The surface that this 64-residue minibinder covers on PraB, the bacterial protein activator of alkane oxidation, centers on a short helix bearing two phenylalanines. Neighboring strands and loops add more hydrophobic side chains, along with exposed backbone.

The target sequence: MNKFTALMGTVAALAMPFAANAQSFSGNANGSSGYADLEQTLRVTCDVTFDGTVTSSTTVAITSPDIAPGDFSCFAVVPQGTWSAATVPGDATKVDITMGANTIANDPCYGTVRGDWNNSTKVLTITNKTLPPIDPNGNTCTIHDASISIPNLNLS

The starting binder: MTEEEREEILFYINIMEENYGQFKELKEALDVLRELVENKESSDEEVFAQQAIVKKLLIEAIKQ

This is the structural model for those sequences.
């Protein structure tokens, strides 16, 4: 037998564990704050705040989204729809953000964009992404730059 | 506040009144905001505070 058989058993045990293919949120998204440089027909830089809860290992429910001055015209930018974040399988440096906004011109956008997550700094960044208009004849919304601190969120 | 910023805010107030002026509290808050914005002696802080009131009421009106 079977020293060699025992050695192969040991190797098999090493092969199992890396359930690490499953990126997982922990903590919460409360007290999140930052800015977003947004454009649809006007270009504005607004303060963005929200809270959020980790509702599953792969999902954050974002609550109380708020878009505010910043620029004076930010008061006309209203969060649209349910906001959330999801893990990107295989990549803990990315997060898929579902969100939306409406100006009072009633041309809302809603969709999902992939942002960059820095787990050391707790900062989500979004650069040069677009959200489709809800009405197919509407105008695309652009996120030129957004940087959001989410101090209590972990993704590993 | 610059004159360009003033004109821009007034433009949005007009659209909000056109689309949501049936909501009485929002209409009243928009009237107050308009007076603050038209008065060149208003501080930016006064305008921001009234904008926050308008935005809260606007969010409720849009859900209708």
């Amino acid at each position: 037998m079977n020293k060699f058989t025992a050695l192969m058993g040991t190797v098999a045990a090493l092969a199992m564990p890396f359930a690490a293919n499953a990126q997982s949120f922990s903590g919460n998204a409360n007290g999140s704050s930052g800015y977003a440089d947004l454009e649809q027909t006007l270009r504005v830089t607004c303060d963005v705040t929200f809270d959020g809860t980790v509702t599953s290992s792969t999902t954050v429910a974002i609550t109380s989204p708020d878009i505010a001055p910043g620029d004076f015209s930010c008061f006309a930018v209203v969060p649209q729809g349910t906001w959330s974040a999801a893990t990107v399988p295989g990549d803990a440096t990315k997060v898929d953000i579902t969100m939306g906004a409406n100006t009072i011109a009633n041309d809302p956008c809603y969709g999902t964009v992939r942002g960059d997550w820095n787990n050391s700094t707790k900062v989500l960044t979004i650069t040069n992404k677009t959200l489709p208009p809800i009405d197919p004849n509407g105008n695309t919304c652009t996120i030129h730059d957004a940087s959001i601190s989410i101090p209590n969120l972990n993704l590993s | 506040m610059t004159e360009e910023e003033r004109e821009e805010i007034l433009f949005y107030i007009n659209i909000m009144e056109e689309n949501y002026g049936q909501f009485k509290e929002l209409k009243e808050a928009l009237d107050v905001l308009r007076e603050l914005v038209e008065n060149k002696e208003s501080s930016d802080e006064e305008v921001f505070a009234q904008q926050a009131i308008v935005k809260k009421l606007l969010i409720e009106a849009i859900k209708q």

The target's helix runs from F72 to A76 and includes F75, with L42, P69, V78 and I104 around it. The binder meets this patch mainly with its first and third helices. All structures and binding outcomes here are a model's predictions, and none comes from an experiment. Each round makes one substitution in the best design so far.

Round 1: What happens with D44M, in the binder's third helix?

Result: The model finds the variant less likely to bind. Aspartate rests against the target's F72, and with methionine there is no reliable placement of the binder to compare. Aspartate often stabilizes the start of a helix, which may be what is lost.

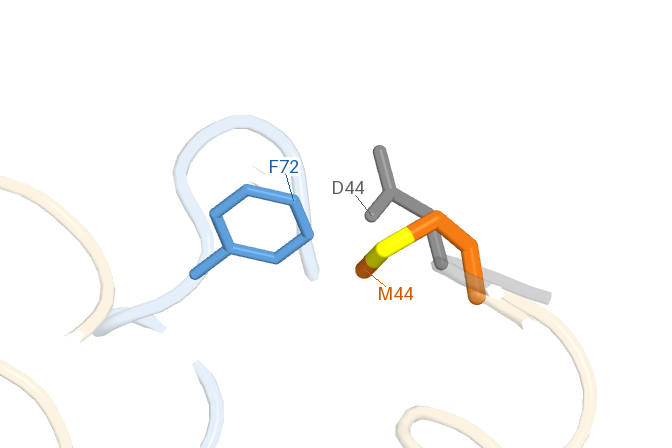
D44M beside the target's F72, with the old side chain in gray, the new one in orange and target residues in blue. Dashes in these pictures mark polar contacts in a single prediction; the discussion ignores those that don't recur across predictions.

Round 2: How does F48M, one turn further along, compare?

Result: Predicted binding is about unchanged, so the starting design stays. Phenylalanine touches the target's P69 and F72, while methionine reaches only F72, and the binder's K55 loses touch with the target's F75. Neither lost contact appears essential.

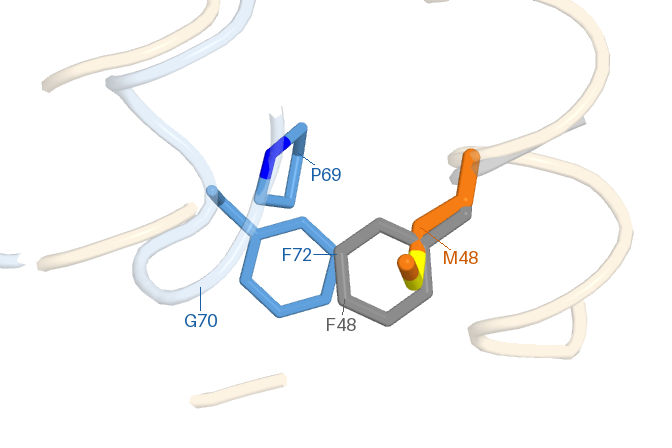
F48M with the target's P69, G70 and F72.

Round 3: What about F48Y, which adds a hydroxyl to the ring?

Result: By the model, this is about as likely to bind as the start, and it is not kept. Tyrosine lies against the target's P69 and F72 just as phenylalanine does, with no new hydrogen bond.

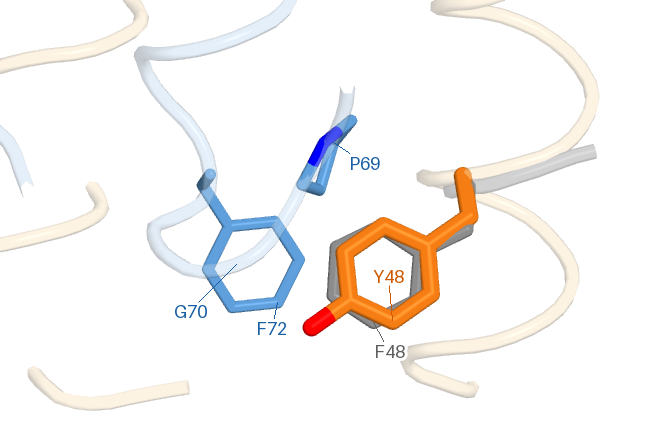
F48Y near the target's P69, G70 and F72.

Round 4: What does K55I do in the third helix?

Result: Binding becomes less likely in the prediction. Lysine hydrogen bonds to the backbone of the target's I67 and V77 and lies along F75 and V78. With isoleucine, the model cannot settle on a bound arrangement, plausibly because a hydrocarbon side chain has no way to make those bonds.

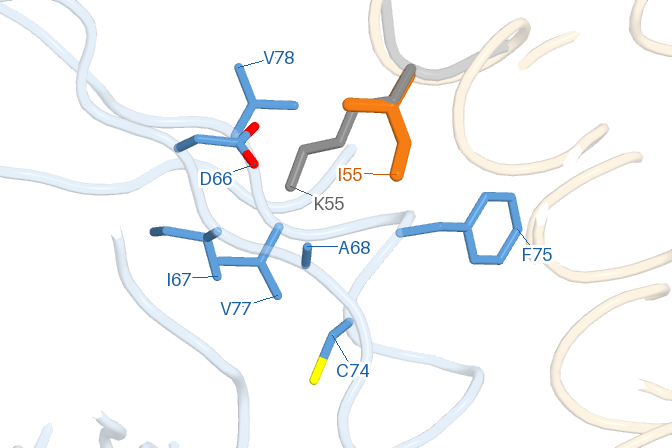
K55I laid onto the earlier design's pose, with target residues including I67, F75, V77 and V78.

Round 5: How does the binder's middle helix respond to L33Q?

Result: The variant is less likely to bind, by the model. Leucine contacts the target's F75, whereas the glutamine version has no trustworthy docked structure. A polar amide is probably a poor neighbor for that ring, and it may also disturb the binder's own core.

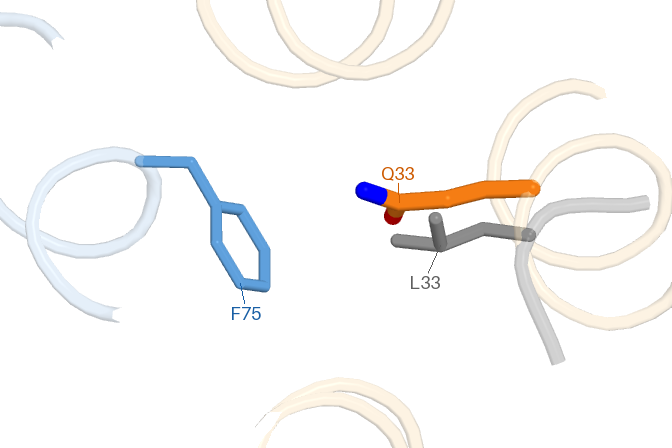
L33Q and the target's F75.

Round 6: What comes of Q51I, in the middle of the third helix?

Result: The modelled chance of binding falls. Glutamine hydrogen bonds to the backbone of the target's F72 while leaning on F72 and F75. Isoleucine leaves the binder's position uncertain, and the likely lesson is that extra hydrophobicity cannot replace that bond.

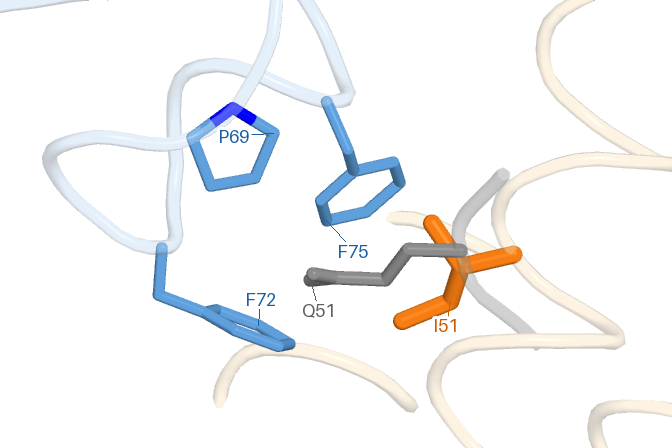
Q51I among the target's P69, F72 and F75.

Round 7: What is the effect of a larger ring, F48W?

Result: The model sees little difference, and the start remains the best design so far. Tryptophan covers the target's P69 and F72, as phenylalanine does, and its added bulk finds no further partner.

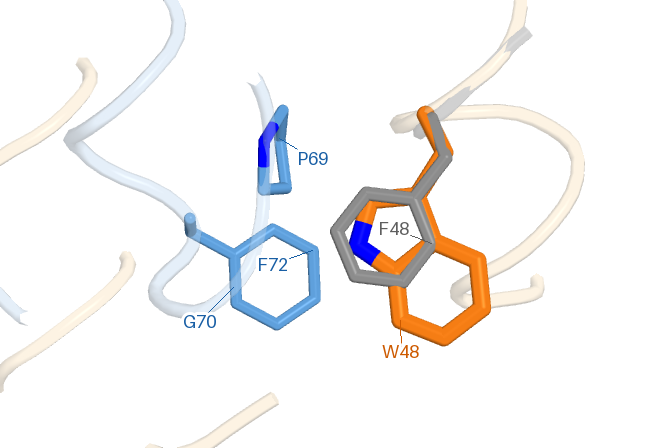
F48W alongside the target's P69, G70 and F72.

Round 8: What happens with Y12L, in the first helix?

Result: The design is far more likely to bind, by the model, and Y12L is carried forward. Leucine touches the same target residues as tyrosine: L42, S73, F75, A76 and I104. The binder's K55 even gives up its contact with the target's F75 and its bond to the V77 backbone, so the contacts alone do not explain the gain. Perhaps this mostly nonpolar site fits a compact leucine better than a long ring with a hydroxyl to accommodate.

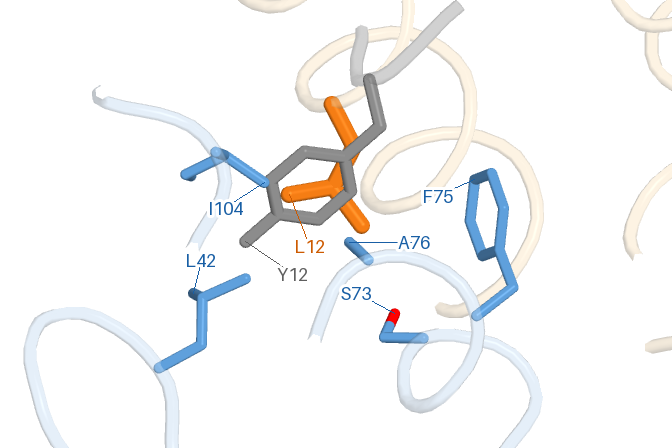
Y12L surrounded by the target's L42, S73, F75, A76 and I104.

Round 9: With Y12L in place, how does F48V fare?

Result: The predicted likelihood of binding holds about level, and phenylalanine stays. Valine keeps the contact with the target's F72 but falls short of P69. As with methionine, reaching the proline seems optional.

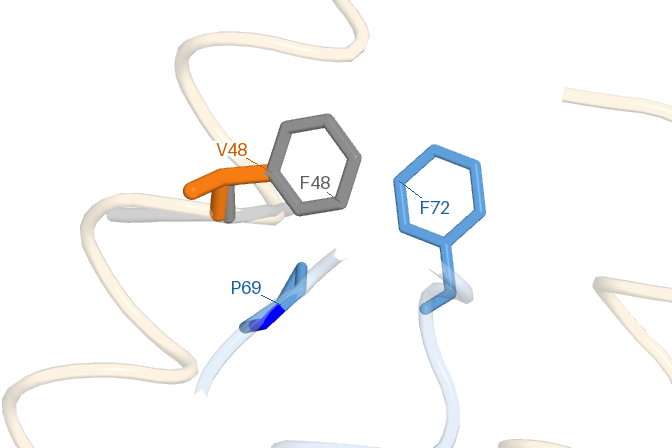
F48V with the target's P69 and F72.

Round 10: What does E8Y change in the first helix?

Result: It makes binding far less likely in the model. Glutamate hydrogen bonds to the target's S73 and touches L42. Tyrosine touches both but makes no such bond. The binder's L12 also loses the target's L42, although K55 regains the target's F75. The ring may be both removing a polar anchor and crowding the nearby leucine.

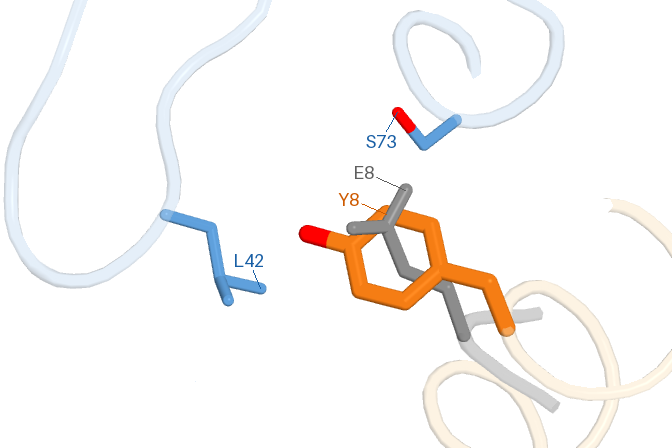
E8Y next to the target's L42 and S73.

Round 11: What about I62A, near the end of the third helix?

Result: The model rates this variant less likely to bind. Isoleucine sits against the target's V78, while alanine only grazes the target's N102. Shortening the side chain probably uncovers hydrophobic surface at this edge of the interface.

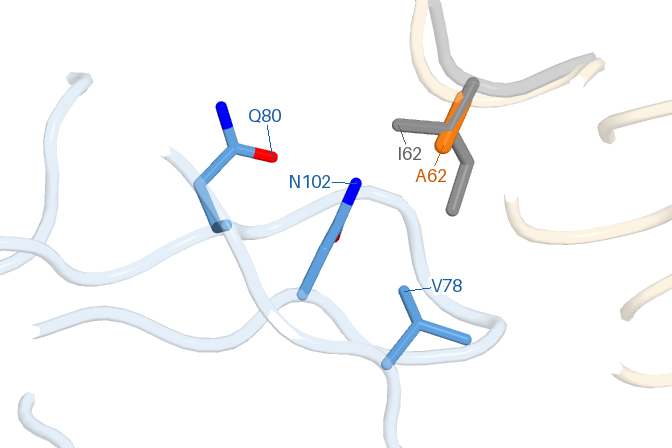
I62A with the target's V78, Q80 and N102.

Round 12: How does E5L, early in the first helix, play out?

Result: The computed chance of binding drops sharply. Both glutamate and leucine contact the target's F72, but the surroundings shift. The binder's M1, E8 and I9 lose their packing against the target's F72, L42 and F75, respectively, while its Q51 picks up F72. Leucine may look like a natural partner for a phenyl ring, yet here it seems to unseat the first helix.

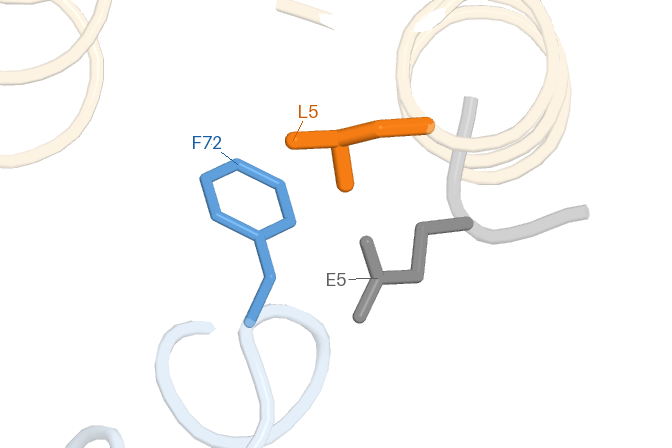
E5L beside the target's F72.

Round 13: What follows from V54F, in the third helix?

Result: By the model, the variant is less likely to bind. Either side chain meets the target's F75. With phenylalanine, the binder's K55 trades a salt bridge to the target's D66 for contact with F75 and backbone bonds to C74 and V77, while the binder's L58 and I62 come off the target's V78. The larger group may be levering the end of the helix away.

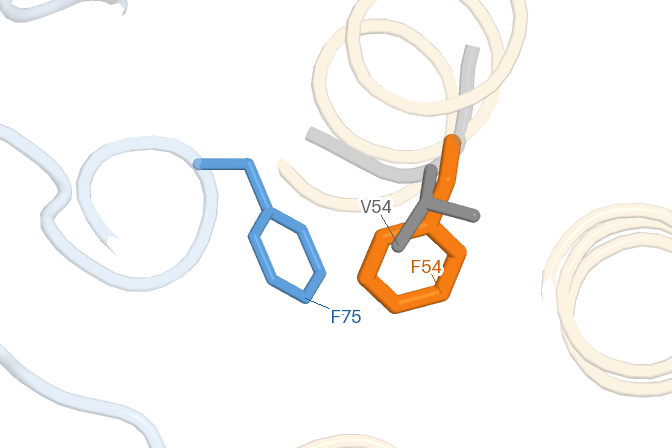
V54F and the target's F75.

Round 14: What does Y20T do at the far end of the first helix?

Result: Binding is predicted to be less likely. In the best design so far, tyrosine lies against the target's N106 and hydrogen bonds to it. Threonine makes no lasting contact, and the binder's N19 loses its bond to the backbone of the target's I104. The longer side chain may help hold this end against the target's loop.

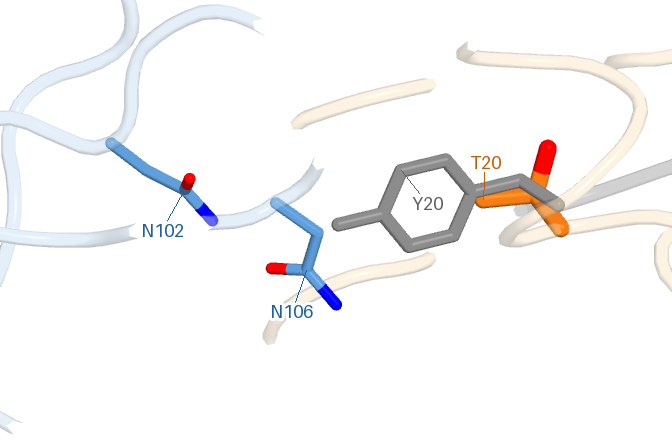
Y20T near the target's N102 and N106.

Round 15: How does I9V, which trims one carbon from a first-helix side chain, compare?

Result: The model judges it more likely to bind, and I9V+Y12L becomes the best design so far. Valine contacts the target's F72 and F75 just as isoleucine does, so the contacts offer no explanation. A smaller side chain might let the helix settle more comfortably against the rings.

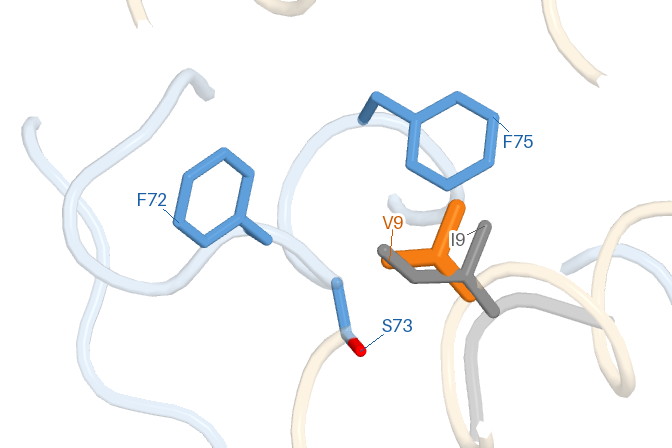
I9V with the target's F72, S73 and F75.

Round 16: What happens with M1D, in the loop at the binder's N-terminus?

Result: This variant is far less likely to bind, according to the model. Methionine rests on the target's F72, which aspartate hardly reaches. The binder's E5 now sits close to the target's like-charged D71, and its L12 loses the target's F75. Lost hydrophobic cover and charge repulsion could both contribute.

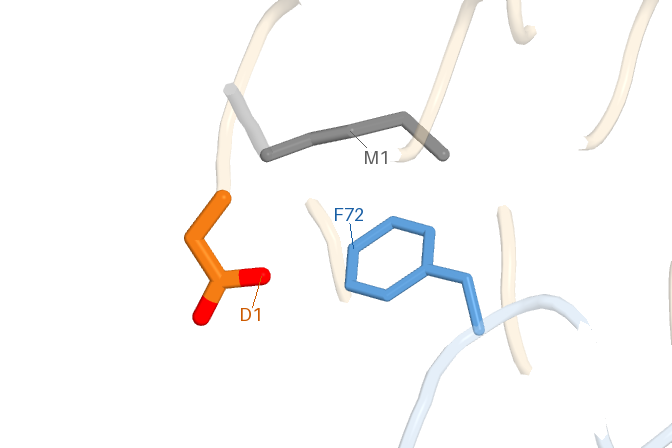
M1D next to the target's F72.

Round 17: What does K55I do now that I9V+Y12L is in place?

Result: The predicted likelihood of binding falls steeply. Here lysine forms a salt bridge with the target's D66 and a hydrogen bond to the I67 backbone. Isoleucine can make neither, and as in round 4, the model finds no convincing way to seat the binder.

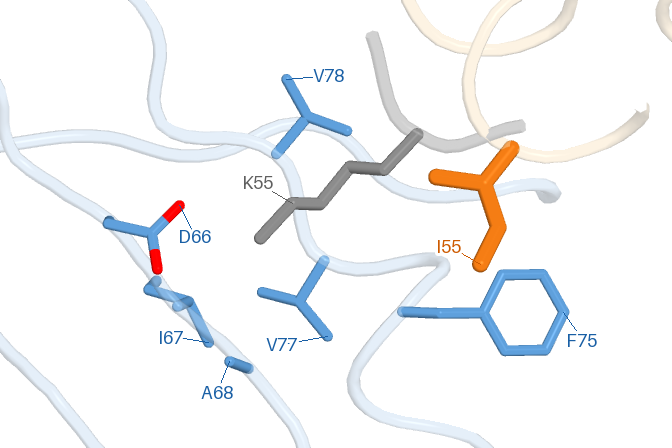
K55I with target residues including D66, I67, V77 and V78.

Round 18: And what about K55Q at the same position?

Result: Binding is more likely, by the model, and the substitution is kept. Glutamine gives up the salt bridge to the target's D66 but retains the bond to the I67 backbone, adds a bond to the V77 backbone, and lies against F75 and V78. Taken with the isoleucine results, this suggests that the site rewards hydrogen bonding to backbone and does not require a positive charge.

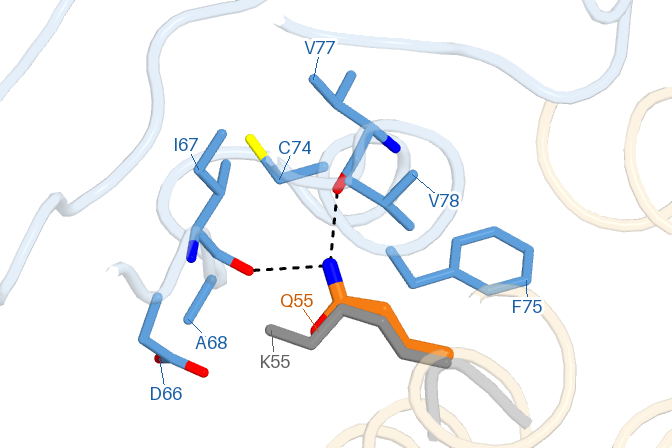
K55Q with target residues including D66, I67, F75, V77 and V78.

The best design overall is I9V+Y12L+K55Q. The model finds it far more likely to bind than the start and is confident in its interface.

Its sequence: MTEEEREEVLFLINIMEENYGQFKELKEALDVLRELVENKESSDEEVFAQQAIVQKLLIEAIKQ

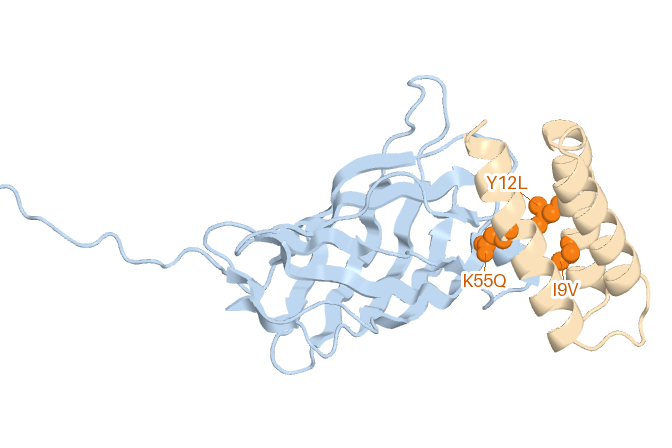
The whole final complex, with the target in pale blue, the binder in pale orange and the side chains that differ from the start as orange spheres.

So what does PraB want from a binder? At the center, the predictions favor modestly sized hydrophobic side chains around the target's F75. On the binder, that means leucine over tyrosine at 12, the largest single gain, along with valine over isoleucine at 9, valine over phenylalanine at 54 and leucine over glutamine at 33. At the edges they favor side chains with enough reach: M1 for the target's F72, Y20 for the target loop carrying I104 and N106, and isoleucine over alanine at 62, although that residue is not a steady contact in the final complex. Binder position 48 is tolerant, with every hydrophobic or aromatic replacement tried doing about equally well.

Around that center, the predictions favor polar side chains that make hydrogen bonds: the binder's E8 to the target's S73, its Q51 to the target's backbone at F72, and its Q55 to the target's backbone at I67 and V77. They argue against extra bulk in the center, an acidic residue at the binder's first position, and hydrophobic replacements for these polar residues or for the binder's E5 and D44, even where the neighboring target surface is itself hydrophobic.